# Fitting a minibinder to a bacterial phosphoesterase

The target is a phosphoesterase from Bacillota. Its site is a polar surface made mostly of loops, where arginines and lysines lie among acidic residues and exposed backbone.

Target sequence: MKIGIVSDTHMPARAKALPQALISGLKGVDFILHAGDWVSPDVAAMLERIAPLDGVAGNNDGEDIRRKFGRKKILSFGRYRIGLVHGDGSRKSTEQRALEAFQHEKVDVVIFGHSHVPYKRSHNGILLYNPGSATDKRRQEQYSYGIMELADEVRVQTFYYDSKL

Starting binder, 94 residues: MLEKLAKKADEIFKKYGVLGALGDYGDEEDKSLSEVVIDVYFSPDLSEEDAEKIRREIVKYRKELKKKYGINADIQVQDPVTEEEYEEELERLR

A model of the two together, with the target as the first chain:
């Protein structure tokens, strides 16, 4: 099973359309997860043309996105449990907040966003992953998204591109 | 206008212990975007309760900018920094 992982699209302010590299990279995935800061509800419609979608609201998302997706969830794909949260809040780093959001839950993967910084590390058997931003790289060299493969094991790979046009 | 909007955001959010805000065009690489980006820097002492209040104020202010000025503002919350780190960031962004 292949899952596309996208975060921090910040549309329409940061891009008027999904980047072509993102559309091409997500082609053929079975599902898409969005880790928050969509900002327009239209982003969900755009991504749904590619594959079935779920996600969470980020700190910049309005009430419509918050009601549709919520702020935190656990998704089950076969035997795998995937925690999904934006990672915003006070104190600590984004990574620490994301991990702690599921500290009392049994999850295999925690997916988060907010920082716009690609991140992939294991913490006590939990894979903590941020795909970076598809449209707002800030101080990163490139824009990014993730592809997660769920088979006999979990594998996630970050893909990078230079143009969001 | 960009500096003025960033300064106004700073004035609105300082009552919650927010360290300043900065603005620019929505994207340096795509100037066809006529949008505004405003960075909001949280103080390391900010409570989670106040962070949630600030989140609501961000959404409110973004809607006001759209209604009042026709601007699609992107107000981005940064991870907490010290006042010294914030001043360093201001110098770098100039």
């Amino acid at each position: 099973m292949k899952i596309g992982i996208v975060s921090d699209t910040h549309m329409p302010a940061r891009a008027k359309a999904l980047p072509q590299a993102l559309i091409s990279g997500l082609k053929g995935v079975d599902f898409i997860l969005h880790a928050g800061d969509w900002v327009s509800p239209d982003v969900a419609a755009m991504l749904e043309r590619i594959a079935p979608l779920d996600g969470v609201a980020g700190n910049n998302d309005g009430e419509d996105i918050r009601r549709k997706f919520g702020r935190k969830k656990i998704l089950s794909f076969g035997r795998y449990r995937i925690g999904l949260v934006h990672g915003d809040g006070s104190r600590k780093s984004t990574e620490q907040r994301a991990l702690e959001a599921f500290q009392h839950e049994k999850v295999d993967v925690v997916i988060f966003g907010h920082s716009h910084v690609p991140y992939k590390r294991s913490h006590n058997g939990i894979l903590l992953y941020n795909p970076g931003s598809a449209t707002d790289k800030r101080r990163q060299e490139q824009y990014s998204y993730g592809i997660m493969e769920l088979a006999d094991e979990v594998r996630v790979q970050t893909f990078y591109y230079d143009s969001k046009l | 206008m960009l500096e003025k909007l960033a300064k106004k955001a700073d004035e609105i959010f300082k009552k919650y212990g927010v360290l300043g805000a900065l603005g620019d065009y929505g994207d340096e690489e795509d100037k066809s975007l006529s949008e505004v980006v405003i960075d909001v820097y949280f103080s390391p002492d900010l409570s989670e309760e106040d962070a949630e209040k600030i989140r609501r104020e961000i959404v409110k202010y973004r809607k006001e900018l759209k209604k009042k000025y026709g601007i699609n503002a992107d107000i981005q919350v940064q991870d907490p920094v010290t006042e010294e780190e914030y001043e360093e960031e201001l110098e770098r962004l100039r």

All structures and binding changes described here are computational predictions, not experimental observations.

## Helix 3 and strand 3 against the target's loops

Step 1. If we introduce R to N at position 55 and P to D at position 80, we see far tighter predicted binding. The starting binder cannot be placed reliably on the target, but this one can. Binder N55, in helix 3, rests against target N59 and hydrogen-bonds to target D88. Binder D80, in a loop, lies against target S93 and hydrogen-bonds to the side chain and backbone of target T94, despite the like charge of target E95. Short polar groups seem to suit these loops, though neither mutation can be credited alone. Both are kept.

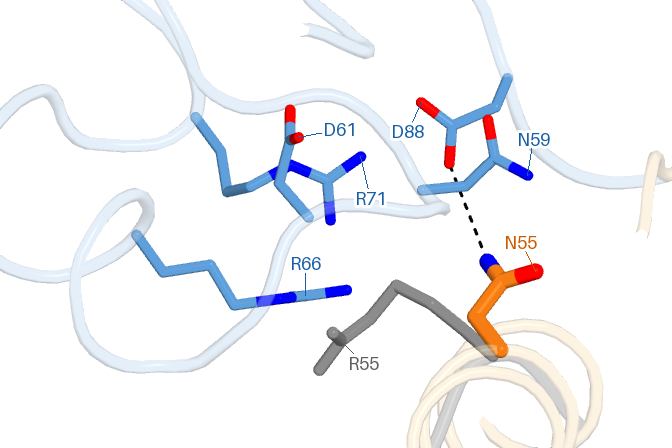
R to N at binder position 55, with the old side chain gray, the new one orange, and target N59, D61, R66, R71 and D88 blue. Each close-up shows one of several predicted models, with close polar atoms joined by dashes; only those that persist from model to model count as bonds in the text.

Step 2. In terms of predicted binding, Q to L at position 78 is an improvement over the best design so far. This strand 3 glutamine only grazes target R138, and leucine has no lasting contact, so the benefit may be indirect. Elsewhere, binder E29 gains hydrogen bonds to target S163 and the backbone of K164, while binder Q76 shifts its packing from target H10 to R138. L78 is carried forward.

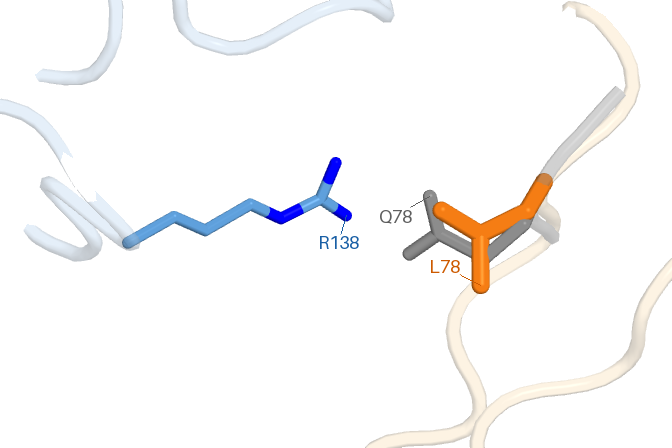
Q to L at binder position 78, with target R138.

Step 3. Grafting A to N at position 51 onto the best design so far greatly loosens its modelled grip. The helix 3 alanine brushes target G89 and S90, whereas asparagine sits against G89. Farther off, the binder gains contacts with target R14 and K16, but its D27 loses salt bridges to target R14 and K164, and its E29 loses a hydrogen bond to target Y143. The larger side chain may shift how this design sits. It is set aside.

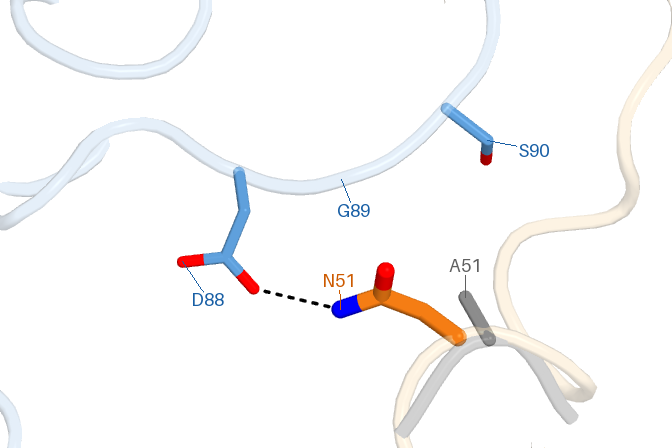
A to N at binder position 51, with target D88, G89 and S90.

Step 4. When G to V at position 23 and A to N at position 51 are introduced together, predicted binding declines sharply. Binder G23, in strand 1, has no stable target contact to lose. The mutant yields no dependable complex, so contacts cannot explain the result, and the pair is dropped.

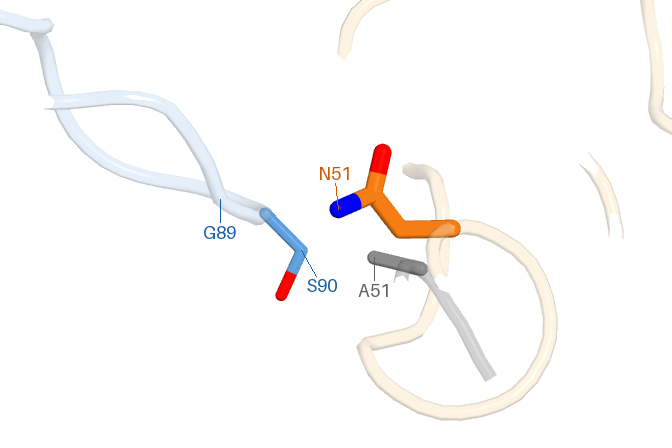
A to N at binder position 51, with target G89 and S90.

Step 5. The model suggests that R to Y at position 56, with I to Q at position 75, leaves affinity far lower than before. Binder R56, in helix 3, forms a salt bridge with target E63 that neutral tyrosine cannot replace. Position 75, in strand 3, keeps its backbone hydrogen bond to target N60, but binder V77 leaves target H114 and binder E29 loses the bonds gained in step 2. Either mutation could be responsible, and neither is kept.

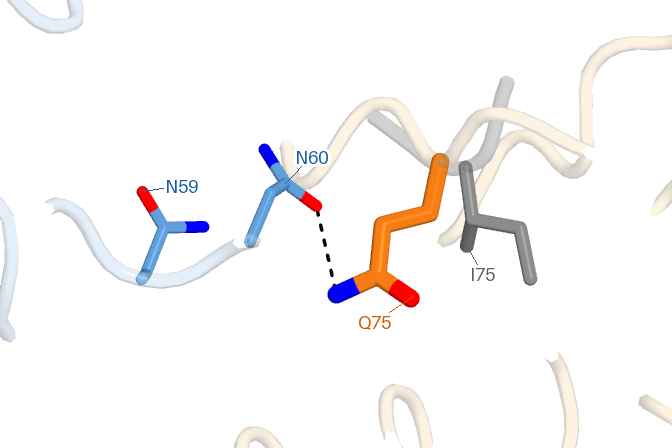
I to Q at binder position 75, with target N59 and N60.

Step 6. If we introduce N to V at position 55 and R to G at position 56, we see far looser predicted binding. The binder no longer docks convincingly. Valine cannot reproduce the hydrogen bond to target D88, and glycine offers no charge to target E63 and tends to destabilize helices. Both may contribute, and N55 and R56 stay.

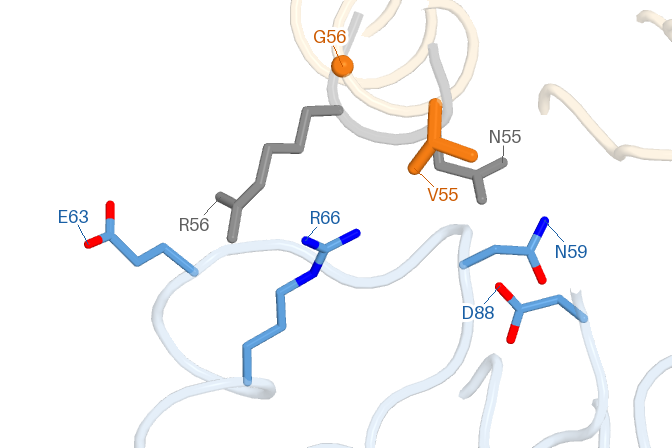
N to V at binder position 55 and R to G at 56, with target N59, E63, R66 and D88.

Step 7. For computed binding, E to D at position 52 with V to H at position 59 is a large setback. Binder E52 bridges to target R66 and R71, while aspartate, equally charged but one carbon shorter, apparently cannot reach them. Farther along helix 3, histidine only skims target N60 and G62, where valine nestles against N60. The bridge from binder R56 to target E63 also disappears. The pair is discarded.

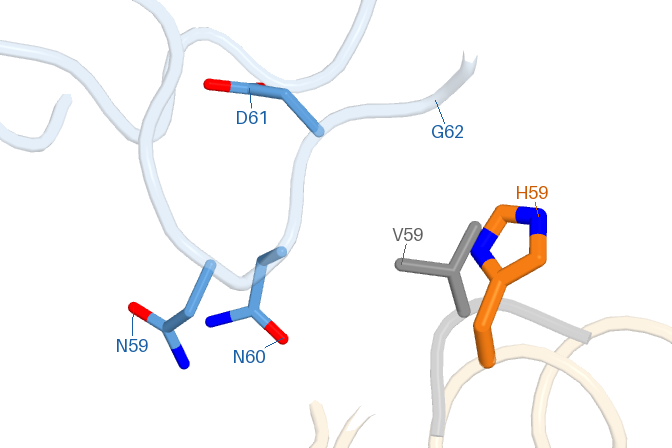
V to H at binder position 59, with target N59, N60, D61 and G62.

## The basic patch and neighbouring loops

Step 8. Grafting on G to V at position 23, S to A at position 32 and Y to F at position 41 loosens the predicted grip. Of these binder residues only S32, in helix 2, reaches the target, lightly touching K16, and none of the replacements holds a contact. Binder L46 loses a backbone hydrogen bond to target R91, but other contacts form, leaving the cause unclear. None is retained.

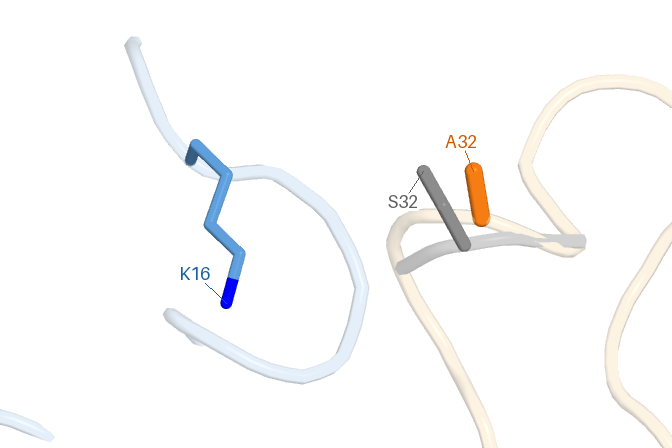
S to A at binder position 32, with target K16.

Step 9. When D to Y at position 27, N to Q at position 55 and D to W at position 80 enter the best design so far, modelled binding declines steeply. No reliable placement remains. Aromatic rings replace two loop aspartates, one paired with target R14 and K164 and the other bonded to target T94, while glutamine lengthens the side chain facing target D88. Lost polar contacts and added bulk are both plausible causes. All three are rejected.

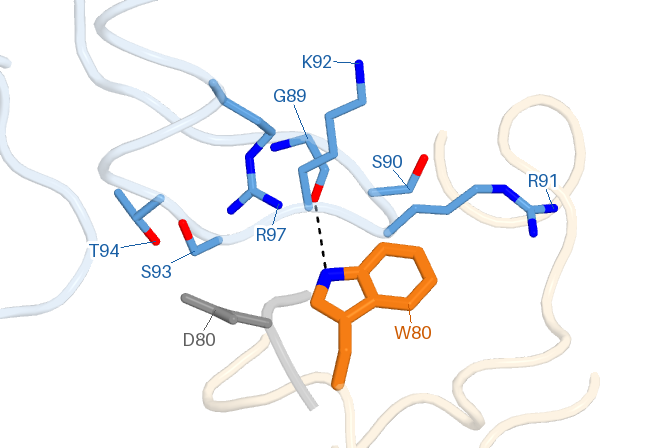
D to W at binder position 80, with target G89 through T94 and R97.

Step 10. The model suggests that Q to E at position 76 leaves affinity about where it was. This strand 3 glutamine hydrogen-bonds to target D136 and R138. Glutamate makes a salt bridge with R138 but brings negative charge near D136, so attraction and repulsion may cancel. The design is left as it is.

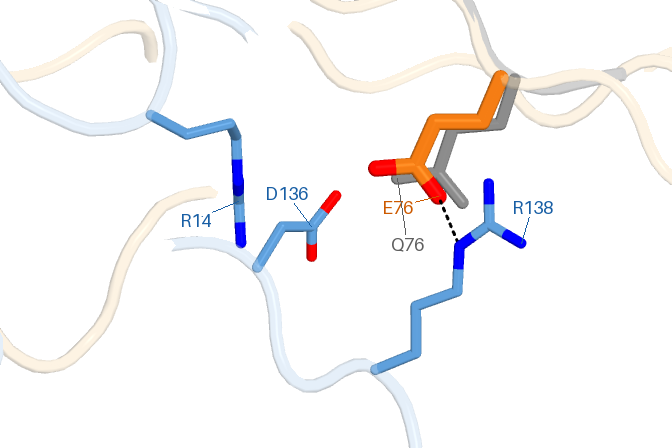
Q to E at binder position 76, with target R14, D136 and R138.

Step 11. If we combine S to A at position 32, A to N at position 51 and Q to E at position 76, we see tighter predicted binding. Binder E76 now bridges to both target R14 and R138. Binder N51 hydrogen-bonds to the backbone of target G89 and lies against S90. Binder A32 has no lasting contact, but nearby D30 pairs with target R14 and K164 as binder D27 releases R14.

Alone, N51 is strongly unfavorable and E76 neutral, so their value evidently depends on context, perhaps through a small repositioning that gives both extra partners. All three are kept.

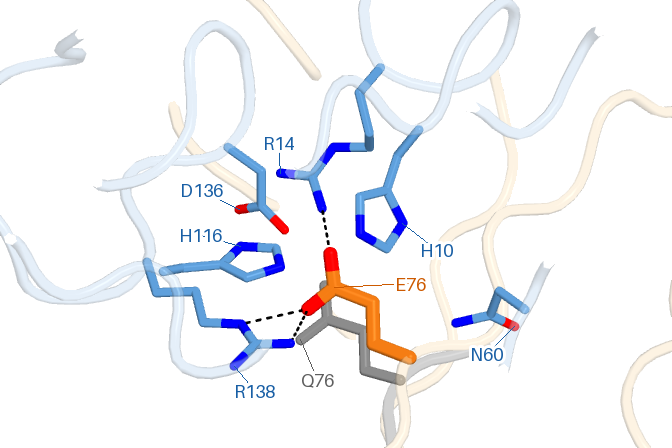
Q to E at binder position 76, with target H10, R14, N60, H116, D136 and R138.

## The edges of the interface

Step 12. In terms of expected binding, S to G at position 34 with E to N at position 35 improves on the best design so far. Binder position 35 trades a salt bridge with target K16 for a hydrogen bond to the backbone of target A13. Position 34 has no persistent contact either way. Glycine and asparagine both tolerate unusual backbone angles, which may help this loop settle. Both are carried forward.

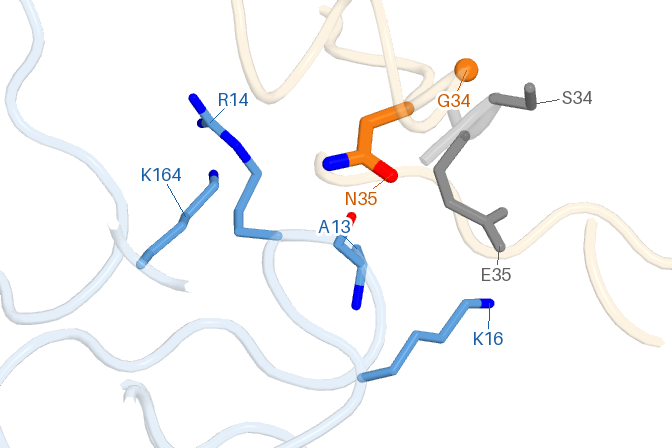
S to G at binder position 34 and E to N at 35, with target A13, R14, K16 and K164.

Step 13. Grafting K to P at position 31 and K to E at position 63 onto that design loosens its computed grip. Binder position 31 has no steady partner, and position 63, in helix 3, only grazes target G62 before and after. Binder D27, however, moves from target K137 and Y143 to R14 and K164, and binder D30 loses its bridge to R14. Proline may distort helix 2, though it is not tested alone. The pair is dropped.

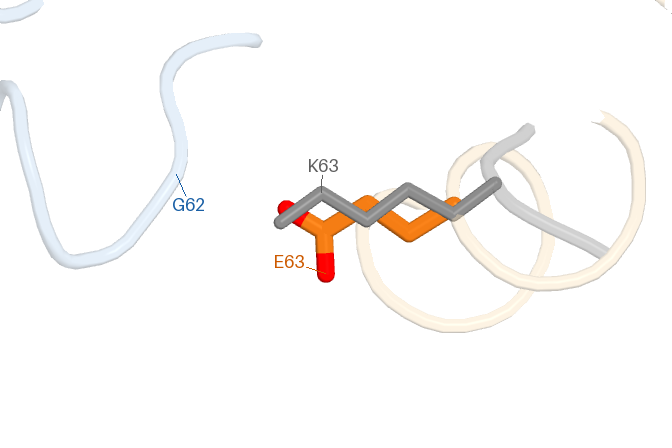
K to E at binder position 63, with target G62.

Step 14. When G to V at position 23 and R to A at position 92 are introduced, predicted binding declines. Alanine removes a helix 4 positive charge close to target R139, which might be expected to help. Binder V23 makes no stable target contact, yet binder D27 and N72 lose their packing against target K137 and P12, respectively. Neither mutation is adopted.

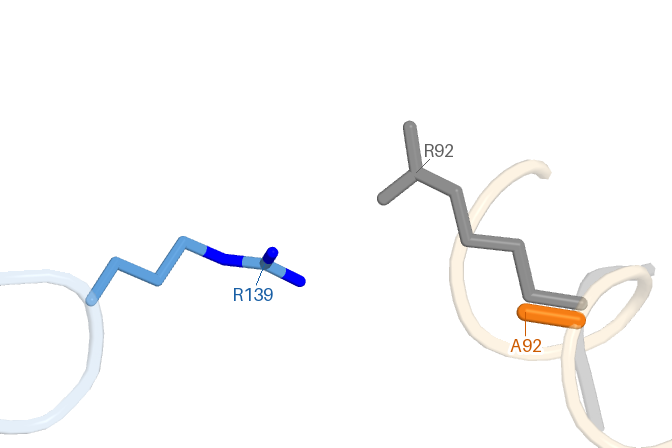
R to A at binder position 92, with target R139.

Step 15. The model suggests that R to A at position 92 alone leaves affinity essentially unchanged. The like-charge approach to target R139 disappears, as does a hydrogen bond from binder N55 to target N59. This points to V23 as the liability in step 14, possibly because the binder's fold has little room there. R92 stays.

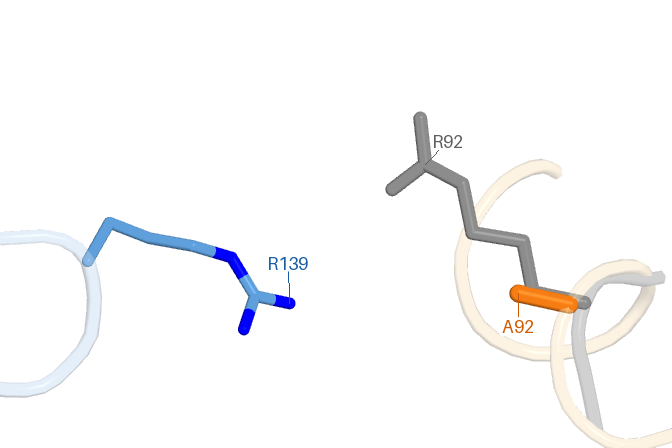
R to A at binder position 92, shown with target R139.

## The interface as a whole

The best design overall comes from step 12 and is predicted to bind far better than the start. It carries A32, G34, N35, N51, N55, E76, L78 and D80.

Final sequence: MLEKLAKKADEIFKKYGVLGALGDYGDEEDKALGNVVIDVYFSPDLSEEDNEKINREIVKYRKELKKKYGINADIEVLDDVTEEEYEEELERLR

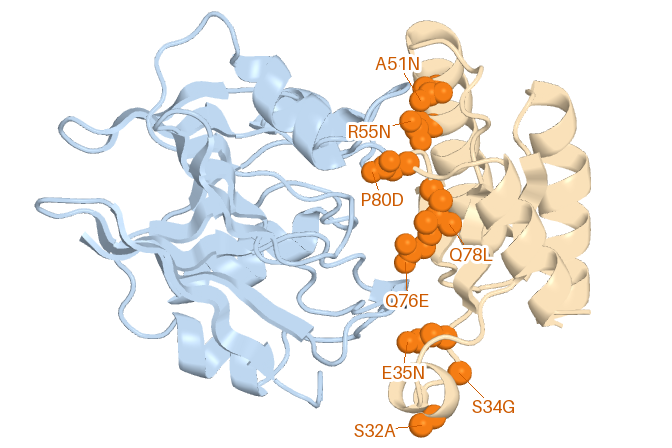
The final complex, with the target pale blue, the binder pale orange, and side chains that differ from the start as orange spheres.

The predictions favor acidic side chains facing the target's basic residues: binder D30, D74 and E76 around target R14, R138 and K164, binder D79 at target R97, and a full-length glutamate at position 52 for target R66 and R71. Binder R56 supplies the opposite charge for target E63.

Along the target's loops, they favor compact hydrogen-bonding groups, with binder N35, N51, N55 and D80 meeting target A13, G89, N59 and T94, respectively, although N51 is favored only alongside A32 and E76. Binder D27 and E29 bond to target Y143, and small hydrophobic V59 and V77 rest on target N60 and H114. Leucine is preferred to glutamine at 78 despite having no direct partner.

The predictions disfavor every tested design with valine at 23, as well as combinations that put proline at 31 or aromatics at 27 and 80, or that strip helix 3 of its salt bridges. Because those mutations come in groups, their individual costs remain uncertain.